The starting design is a 66-residue minibinder that lays two helices against its target, a response regulator from Bacteroidota.

Target sequence: MRKVLIIEDEAIISFGYRLQIERMGFEVIGVARSSAEAEALIALERPDLMIMDVYLKGPKTGLELAQEIHAKDPIPVVFLTASTKPEVVEAIRALKGSQYLAKPISSDGLSDVLEHFLRQHAER

Starting design: MSERIKRKKRILDIAYDIVEELLYAYNAAKDEEERKKLKKLLEELKNIIEDVEEEKEKEEAKERRQ

This is the structural model for those sequences.
Amino acid sequence: MRKVLIIEDEAIISFGYRLQIERMGFEVIGVARSSAEAEALIALERPDLMIMDVYLKGPKTGLELAQEIHAKDPIPVVFLTASTKPEVVEAIRALKGSQYLAKPISSDGLSDVLEHFLRQHAER
Amino acid sequence: MSERIKRKKRILDIAYDIVEELLYAYNAAKDEEERKKLKKLLEELKNIIEDVEEEKEKEEAKERRQ
């Protein structure tokens, strides 16, 4: 169980994340830029994990998108964030099953988080 | 496998490593102008990767016919 959905509204950044995650041996099932796109991809093939930036440039934040998706299907989320403000950290922690990685993100750091997340999910 | 296909595979491995470095630098950058420059480099590298992958596939198909 190594399926990942990327939520990122900048195409070149999502290209970079997709390439990096696939080289780690994970399957990227798709890239979404909105909750509607994410729901469509989830309906086709449910991911084990979602990865997103806390601050998306669209009309909704990554936290808002994750909340909308979780209301229907509580898929775990790893947030990528430059912000360590207590308000942001508390909002992420309130979203059950989620965690964050502070930028900048090394390949080893990303790999460790993805492996631990998927192992915990597989163990039930 | 021909030397041309092997060389393209090596070029792609190097390019993938560079994508990871550019993405790391992008996420570490504090200046929006620096982020714009890094995104532009990523765009150029993506195009190179796609071109090399396409050329490698054509050579592989050609060798399957021979």

On binder helix 1, Tyr16, Val19 and Leu23 cover a target helix running through Ile13, Gly16, Leu19 and Arg23, while Asp17 and Glu20 pair with that arginine. Farther along, binder Tyr24, Asn27 and Ala28 meet the target loop from Lys103 to Ser106. From binder helix 2, Lys39, Leu42, Glu43 and Lys46 gather around the target's Ile12.

All structures and binding outcomes here come from a model, and none has been measured. Each variant mutates the baseline, meaning the best binder so far, and is compared with it.

## Variant 1

Binder Glu20 touches target Gln20, pairs with Arg23 and hydrogen-bonds to Ser107. Binder Tyr26 hydrogen-bonds to target Glu10 and rests on Ile13. What do E20D and Y26V do?

Result: The predicted effect is positive, and both mutations enter the baseline. Asp20 keeps the salt bridge and shifts its hydrogen bond to target Gln20. Val26 still touches target Ile13, while Glu10 gains a salt bridge with binder Arg35. Removing the tyrosine may make room for that pairing.

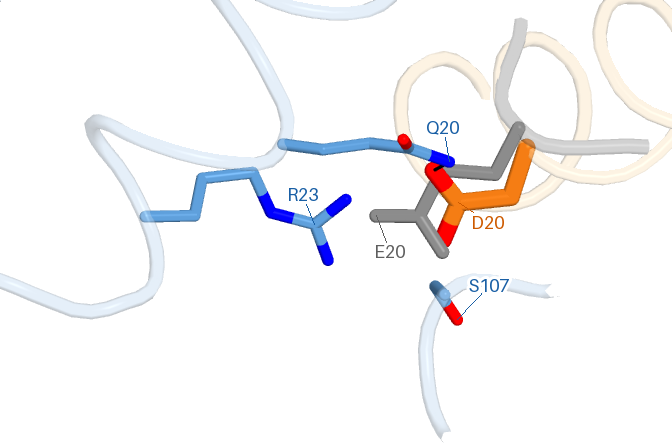
E20D beside target Gln20, Arg23 and Ser107, with the old side chain gray, the new one orange and target residues blue. Throughout, dashed lines are the polar contacts of just the one model drawn; only those that persist from model to model count as bonds in the text.

## Variant 2

Binder Lys39 pairs with target Glu10, and both it and binder Leu42 lean on target Ile12. How do K39H and L42Y fare?

Result: The variant underperforms badly in silico. The model cannot place it reliably, so its contacts are unknown. A mostly neutral histidine would probably lose the salt bridge, and tyrosine may crowd target Ile12.

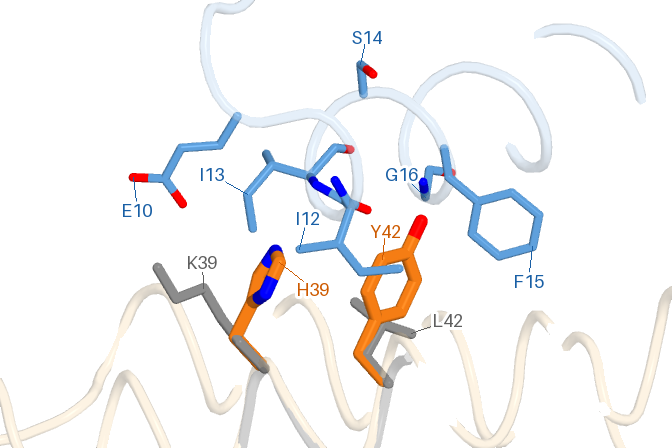
K39H and L42Y, overlaid on the earlier design's pose, near target Glu10, Ile12 and Phe15.

## Variant 3

Binder Asp20 engages target Gln20, Arg23 and Ser107, and binder Leu42 touches target Ile12. What follows from D20Y with L42I?

Result: By the model, binding is far less likely. Tyr20 spreads onto target Leu19 and trades the Arg23 salt bridge for a hydrogen bond, though binder Asp13 now pairs with that arginine. Ile42 adds target Phe15, but binder Val26 and Lys46 lose target Ile13 and Ile12, respectively. The new shapes may disturb how both helices sit.

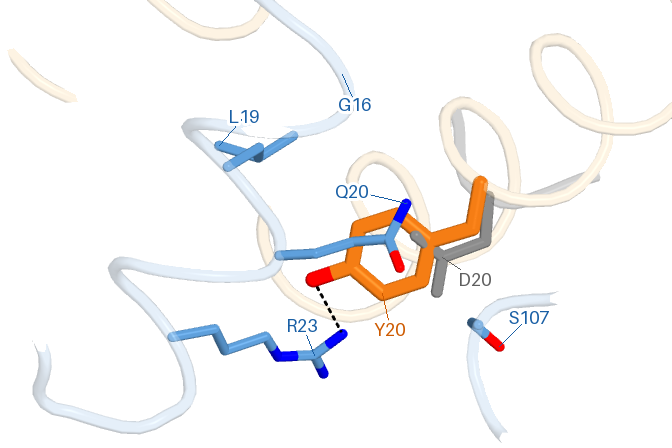
D20Y among target Leu19, Gln20, Arg23 and Ser107.

## Variant 4

Binder Glu43 and Lys46 both lie against target Ile12, and the lysine also reaches Phe15. What happens when E43Q and K46M remove their charges?

Result: The predicted effect is strongly negative. Gln43 and Met46 touch the same target residues, so the contacts do not explain the drop.

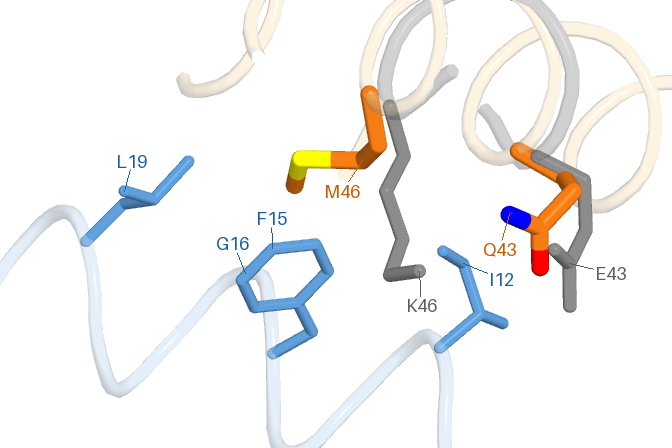
K46M and E43Q near target Ile12 and Phe15.

## Variant 5

Binder Asp20 bonds with target Gln20 and Arg23, while binder Val26 rests on target Ile13. How does the design respond to D20H and V26I?

Result: It underperforms in silico. His20 keeps the hydrogen bond to target Gln20 and touches Ser106 and Ser107, and Ile26 stays on target Ile13. Losing the salt bridge to target Arg23 is a plausible cause.

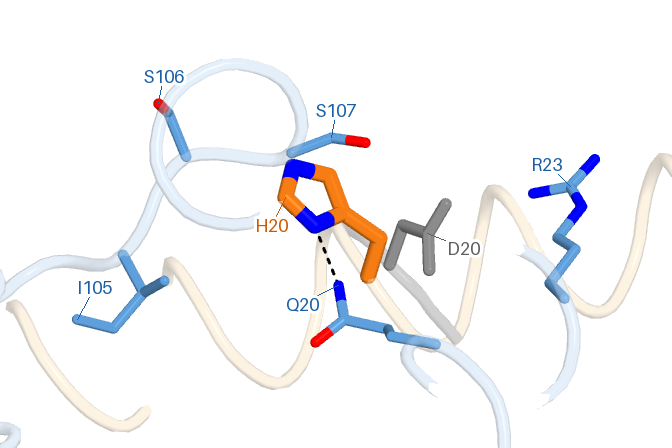
D20H with target Gln20, Arg23, Ser106 and Ser107.

## Variant 6

Binder Asn27 now hydrogen-bonds to target Tyr17 and touches Pro104, whereas binder Lys9 has no steady target partner. What is the effect of K9Q and N27Q?

Result: This variant outperforms the baseline in silico, and both mutations carry forward. Gln27, one carbon longer, lies along target Pro104 and Ile105 and hydrogen-bonds to the Ile105 backbone instead of Tyr17. That bond may anchor the helix to the loop. Gln9 makes no lasting contact, though an indirect contribution remains possible.

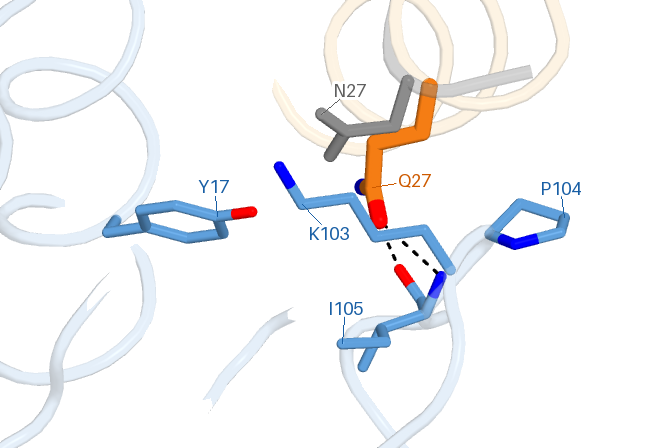
N27Q beside target Tyr17, Pro104 and Ile105.

## Variant 7

Binder Leu23 covers target Ile13, Gly16 and Tyr17, and binder Tyr24 lines the target loop. Binder Lys39 meets target Glu10 and Ile12, while binder Ile49 grazes target Phe15 and Leu19. What comes of L23Q, Y24E, K39R and I49Q?

Result: The design is much less likely to bind, by the model. It adopts a different pose in which Gln23, Glu24 and Arg39 have no steady partners and Gln49 only brushes target Ile12. Making two central packing residues so polar probably removes surface that seats helix 1.

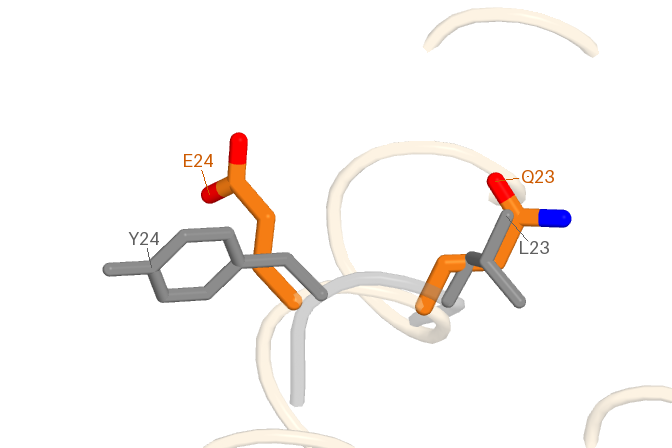
L23Q and Y24E, with the old binder overlaid on the new pose and no target residue near enough to draw.

## Variant 8

Binder Arg35 forms a salt bridge with target Glu10, and binder Leu42 sits on target Ile12. How do R35Y and L42I compare?

Result: Their predicted effect is negative. Tyr35 hardly reaches target Glu10. Ile42 holds on to target Ile12, but binder Lys39 and Lys46 lose it. Both the missing charge pair and the looser packing may contribute.

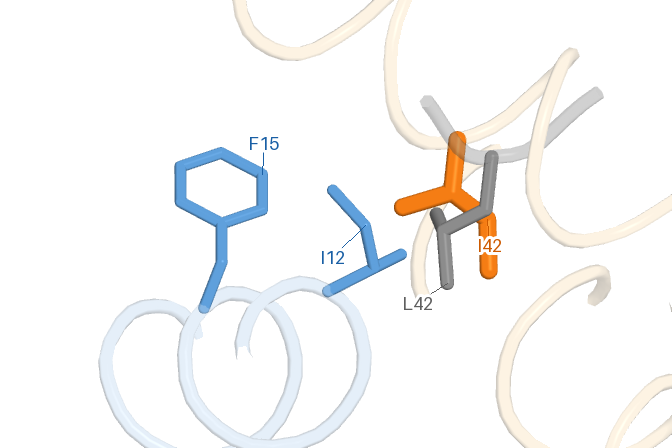
L42I next to target Ile12 and Phe15.

## Variant 9

Binder Val19 touches target Leu19, and binder Leu42 touches target Ile12. Binder Ala25 and Asn47 make no steady target contact. What do V19F, A25K, L42M and N47P do together?

Result: The model finds binding more likely, and all four join the baseline. Phe19 spans target Ile12, Phe15, Gly16 and Leu19, Met42 stays on target Ile12, and binder Glu50 gains target Phe15. Glycine has no side chain, so the ring plausibly fills a hollow above target Gly16, although no mutation is tested alone. Lys25 and Pro47 stay off the interface, and since proline usually strains helices, it may simply be tolerated here.

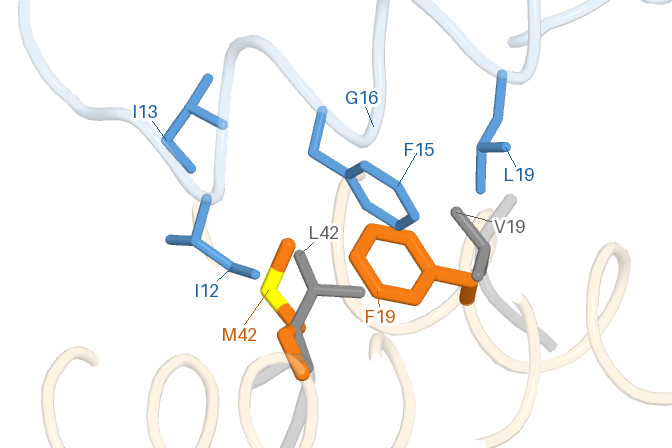
V19F and L42M with target Ile12, Phe15, Gly16 and Leu19.

## Variant 10

Binder Tyr16 lies on target Leu19 and Arg23, and binder Phe19 covers the patch around target Gly16. Binder Met42 and Glu50 touch target Ile12 and Phe15, respectively. How do Y16H, F19A, M42L and E50Q fare?

Result: Together they underperform in silico. His16 and Leu42 keep the same partners, but Ala19 only grazes target Leu19, and Gln50 scarcely meets target Phe15. Uncovering the hydrophobic patch probably costs more than binder Val26 recovers by touching target Ile13.

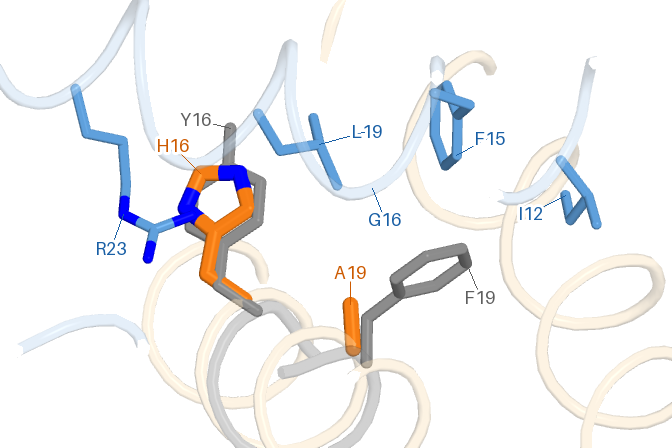
F19A and Y16H near target Ile12, Phe15, Leu19 and Arg23.

## Variant 11

Binder Gln27 packs along the target loop and bonds to its Ile105 backbone, and binder Lys39 pairs with target Glu10. What happens with Q27N and K39R?

Result: Binding becomes far less likely, by the model. Asn27 leaves the loop for target Tyr17, while Arg39 keeps the salt bridge and adds target Ile12. This suggests that glutamine's reach matters, though the arginine could share the blame.

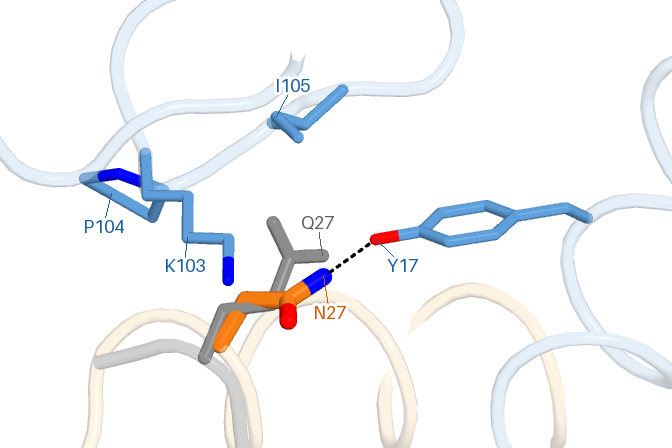
Q27N beside target Tyr17, Pro104 and Ile105.

## Variant 12

Binder Tyr16 and Phe19 together cover the target helix from Ile12 to Arg23. Binder Arg35 pairs with target Glu10, and binder Lys46 touches target Ile12 and Phe15. What follows from Y16F, F19I, R35L and K46Q?

Result: The predicted effect is negative. Phe16 and Gln46 retain their partners, but Ile19 reaches only target Leu19, and binder Glu50 loses target Phe15. Leu35 lets go of target Glu10, which binder Lys39 now packs against. Reduced hydrophobic coverage and a lost salt bridge are the likely costs.

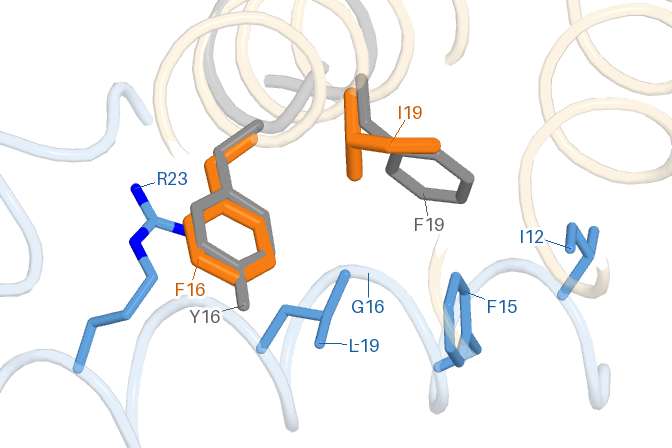
F19I and Y16F with target Ile12, Phe15, Leu19 and Arg23.

## Variant 13

Binder Tyr16 meets target Leu19 and Arg23, and binder Leu23 meets target Ile13, Gly16 and Tyr17. Binder Tyr24 and Ala28 share the target loop at Pro104. How does the design take Y16W, L23F, Y24F and A28P?

Result: It underperforms by a wide margin in silico. Trp16 trades target Arg23 for Phe15, and the two new phenylalanines reach target Gln20. Binder positions 24, 27 and 28 all lose target Pro104, and the bond to the Ile105 backbone disappears. Added bulk or a proline distortion may pry the helix from this part of the loop.

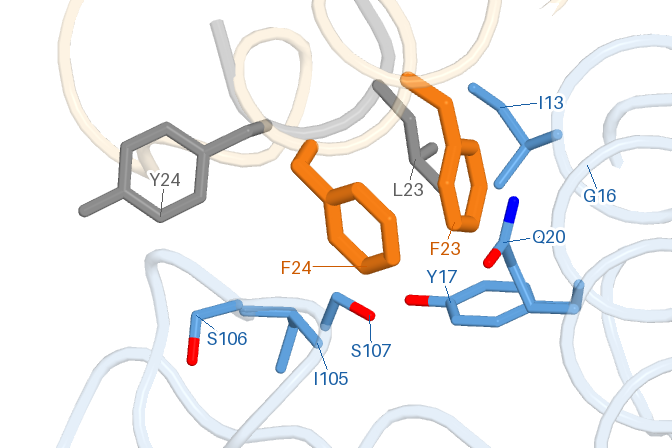
L23F and Y24F among target Ile13, Tyr17, Gln20 and Ile105.

## Variant 14

Binder Tyr16 rests on target Leu19 and Arg23, and binder Phe19 on target Ile12, Phe15, Gly16 and Leu19. What do Y16V and F19Y change?

Result: By the model, this variant is less likely to bind. Val16 keeps both partners, and binder Asp17 pairs with target Arg23. Tyr19 exchanges packing against target Ile12 for a hydrogen bond to its backbone. That bond may not repay the cost of taking a hydroxyl out of water, or the smaller valine may cover too little.

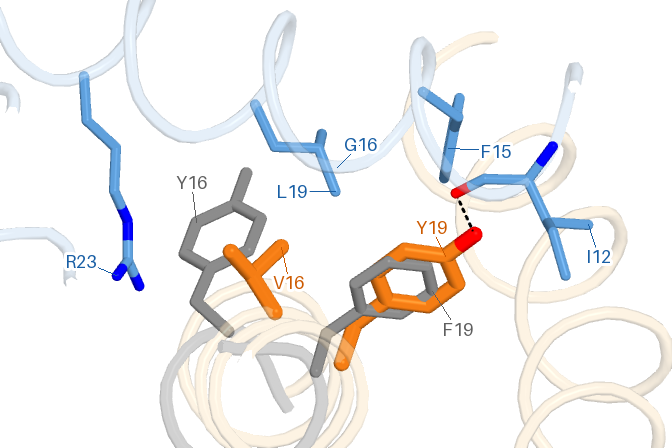
F19Y and Y16V near target Ile12, Phe15, Leu19 and Arg23.

## Variant 15

Binder Phe19 and Glu43 both touch target Ile12, binder Asp20 bonds with target Gln20 and Arg23, and binder Tyr24 spans target Pro104 to Ser106. What is the effect of F19Y, D20A, Y24M and E43N?

Result: The combination underperforms in silico. Tyr19 again bonds to the backbone of target Ile12, a residue that binder Asn43 only skims. Ala20 loses both polar links, although binder Asp17 picks up target Arg23, and Met24 retains only target Ser106. Several losses probably add up.

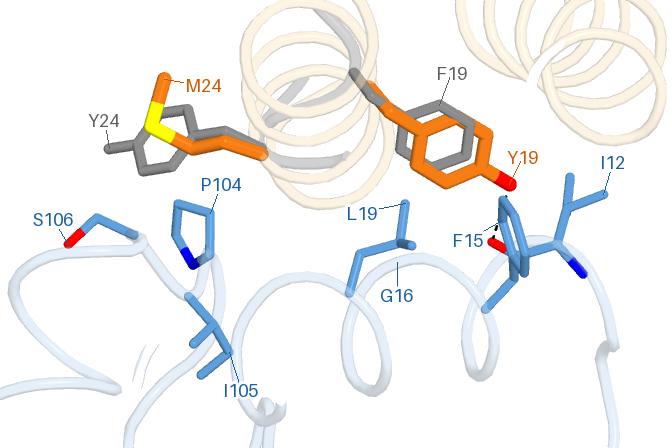
F19Y and Y24M with target Ile12, Phe15, Pro104 and Ser106.

## Variant 16

Binder Gln27 bonds to the target's Ile105 backbone, and both it and binder Ala28 touch target Pro104. How do Q27R and A28S fare?

Result: The predicted effect is large and negative. Arg27 keeps the backbone bond and adds one to target Tyr17, but leaves Pro104, which binder Ser28 hardly touches. Hydrogen bonds apparently cannot replace a close fit against the proline ring.

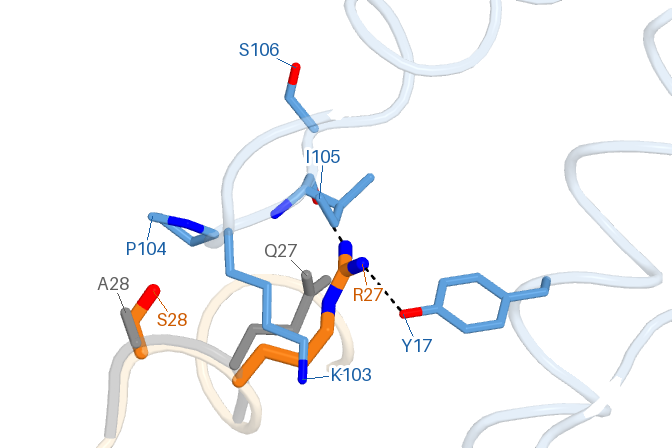
Q27R and A28S beside target Tyr17, Pro104 and Ile105.

## Variant 17

Binder Lys39 pairs with target Glu10, binder Glu43 and Lys46 flank target Ile12, and binder Ile49 now rests on target Leu19. What comes of K39F, E43Q, K46R and I49N?

Result: The variant is far less likely to bind, by the model. Phe39 touches target Glu10, Ile12 and Ile13 but cannot form a salt bridge. Gln43 and Arg46 keep their partners, while binder Asn49 and Glu50 lose theirs. Setting a nonpolar ring against an acid and thinning the packing of helix 2 probably both hurt.

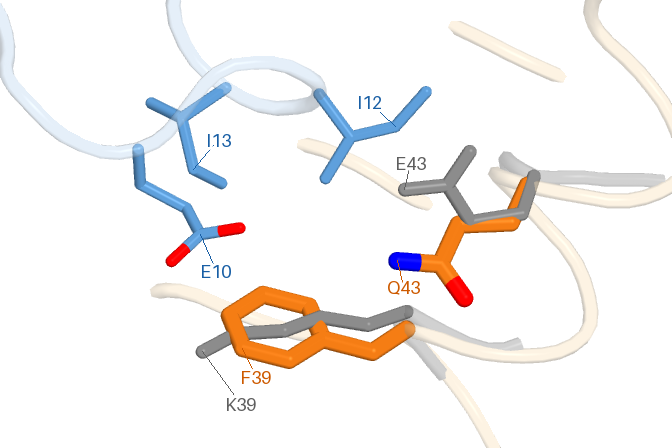
K39F and E43Q near target Glu10, Ile12 and Ile13.

## What this target wants

Variant 9 is the best design overall and far outperforms the start in silico, with a confidently predicted interface. It carries K9Q, V19F, E20D, A25K, Y26V, N27Q, L42M and N47P.

Final design: MSERIKRKQRILDIAYDIFDELLYKVQAAKDEEERKKLKKLMEELKPIIEDVEEEKEKEEAKERRQ

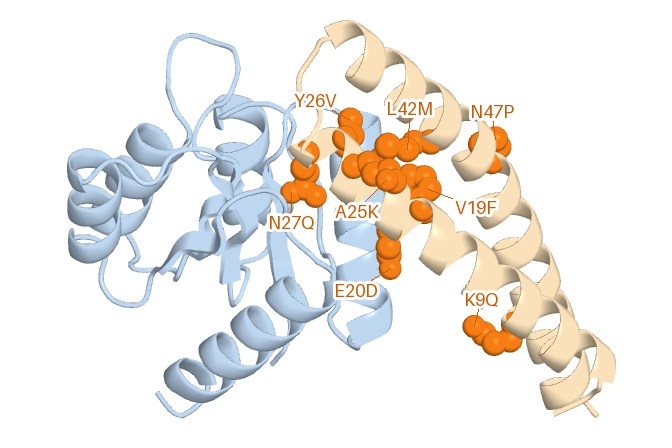
The final complex, with the target pale blue, the binder pale orange and side chains that differ from the start as orange spheres.

The predictions favor a hydrophobic center on binder helix 1. Phenylalanine at position 19 and leucine at 23 cover the surface around target Gly16, and tyrosine at 16 extends the cover toward target Arg23. Against the target loop, they favor tyrosine at 24 and a small alanine at 28 on target Pro104, with glutamine at 27 reaching both that ring and the backbone of target Ile105.

Around this center, the favored charges complement the target's: aspartate at binder position 20 for target Arg23, and arginine at 35 with lysine at 39 for target Glu10. Binder Met42, Glu43, Lys46, Ile49 and Glu50 complete the packing along target Ile12, Phe15 and Leu19.

The predictions disfavor designs that remove those salt bridges, shrink or hydroxylate binder Phe19, make positions 23 and 24 strongly polar, or pull away from target Pro104. Neutralizing binder positions 43 and 46 together is also disfavored, even with their contacts intact. Because every variant combines mutations, these preferences are inferences about individual positions, best supported where several variants agree.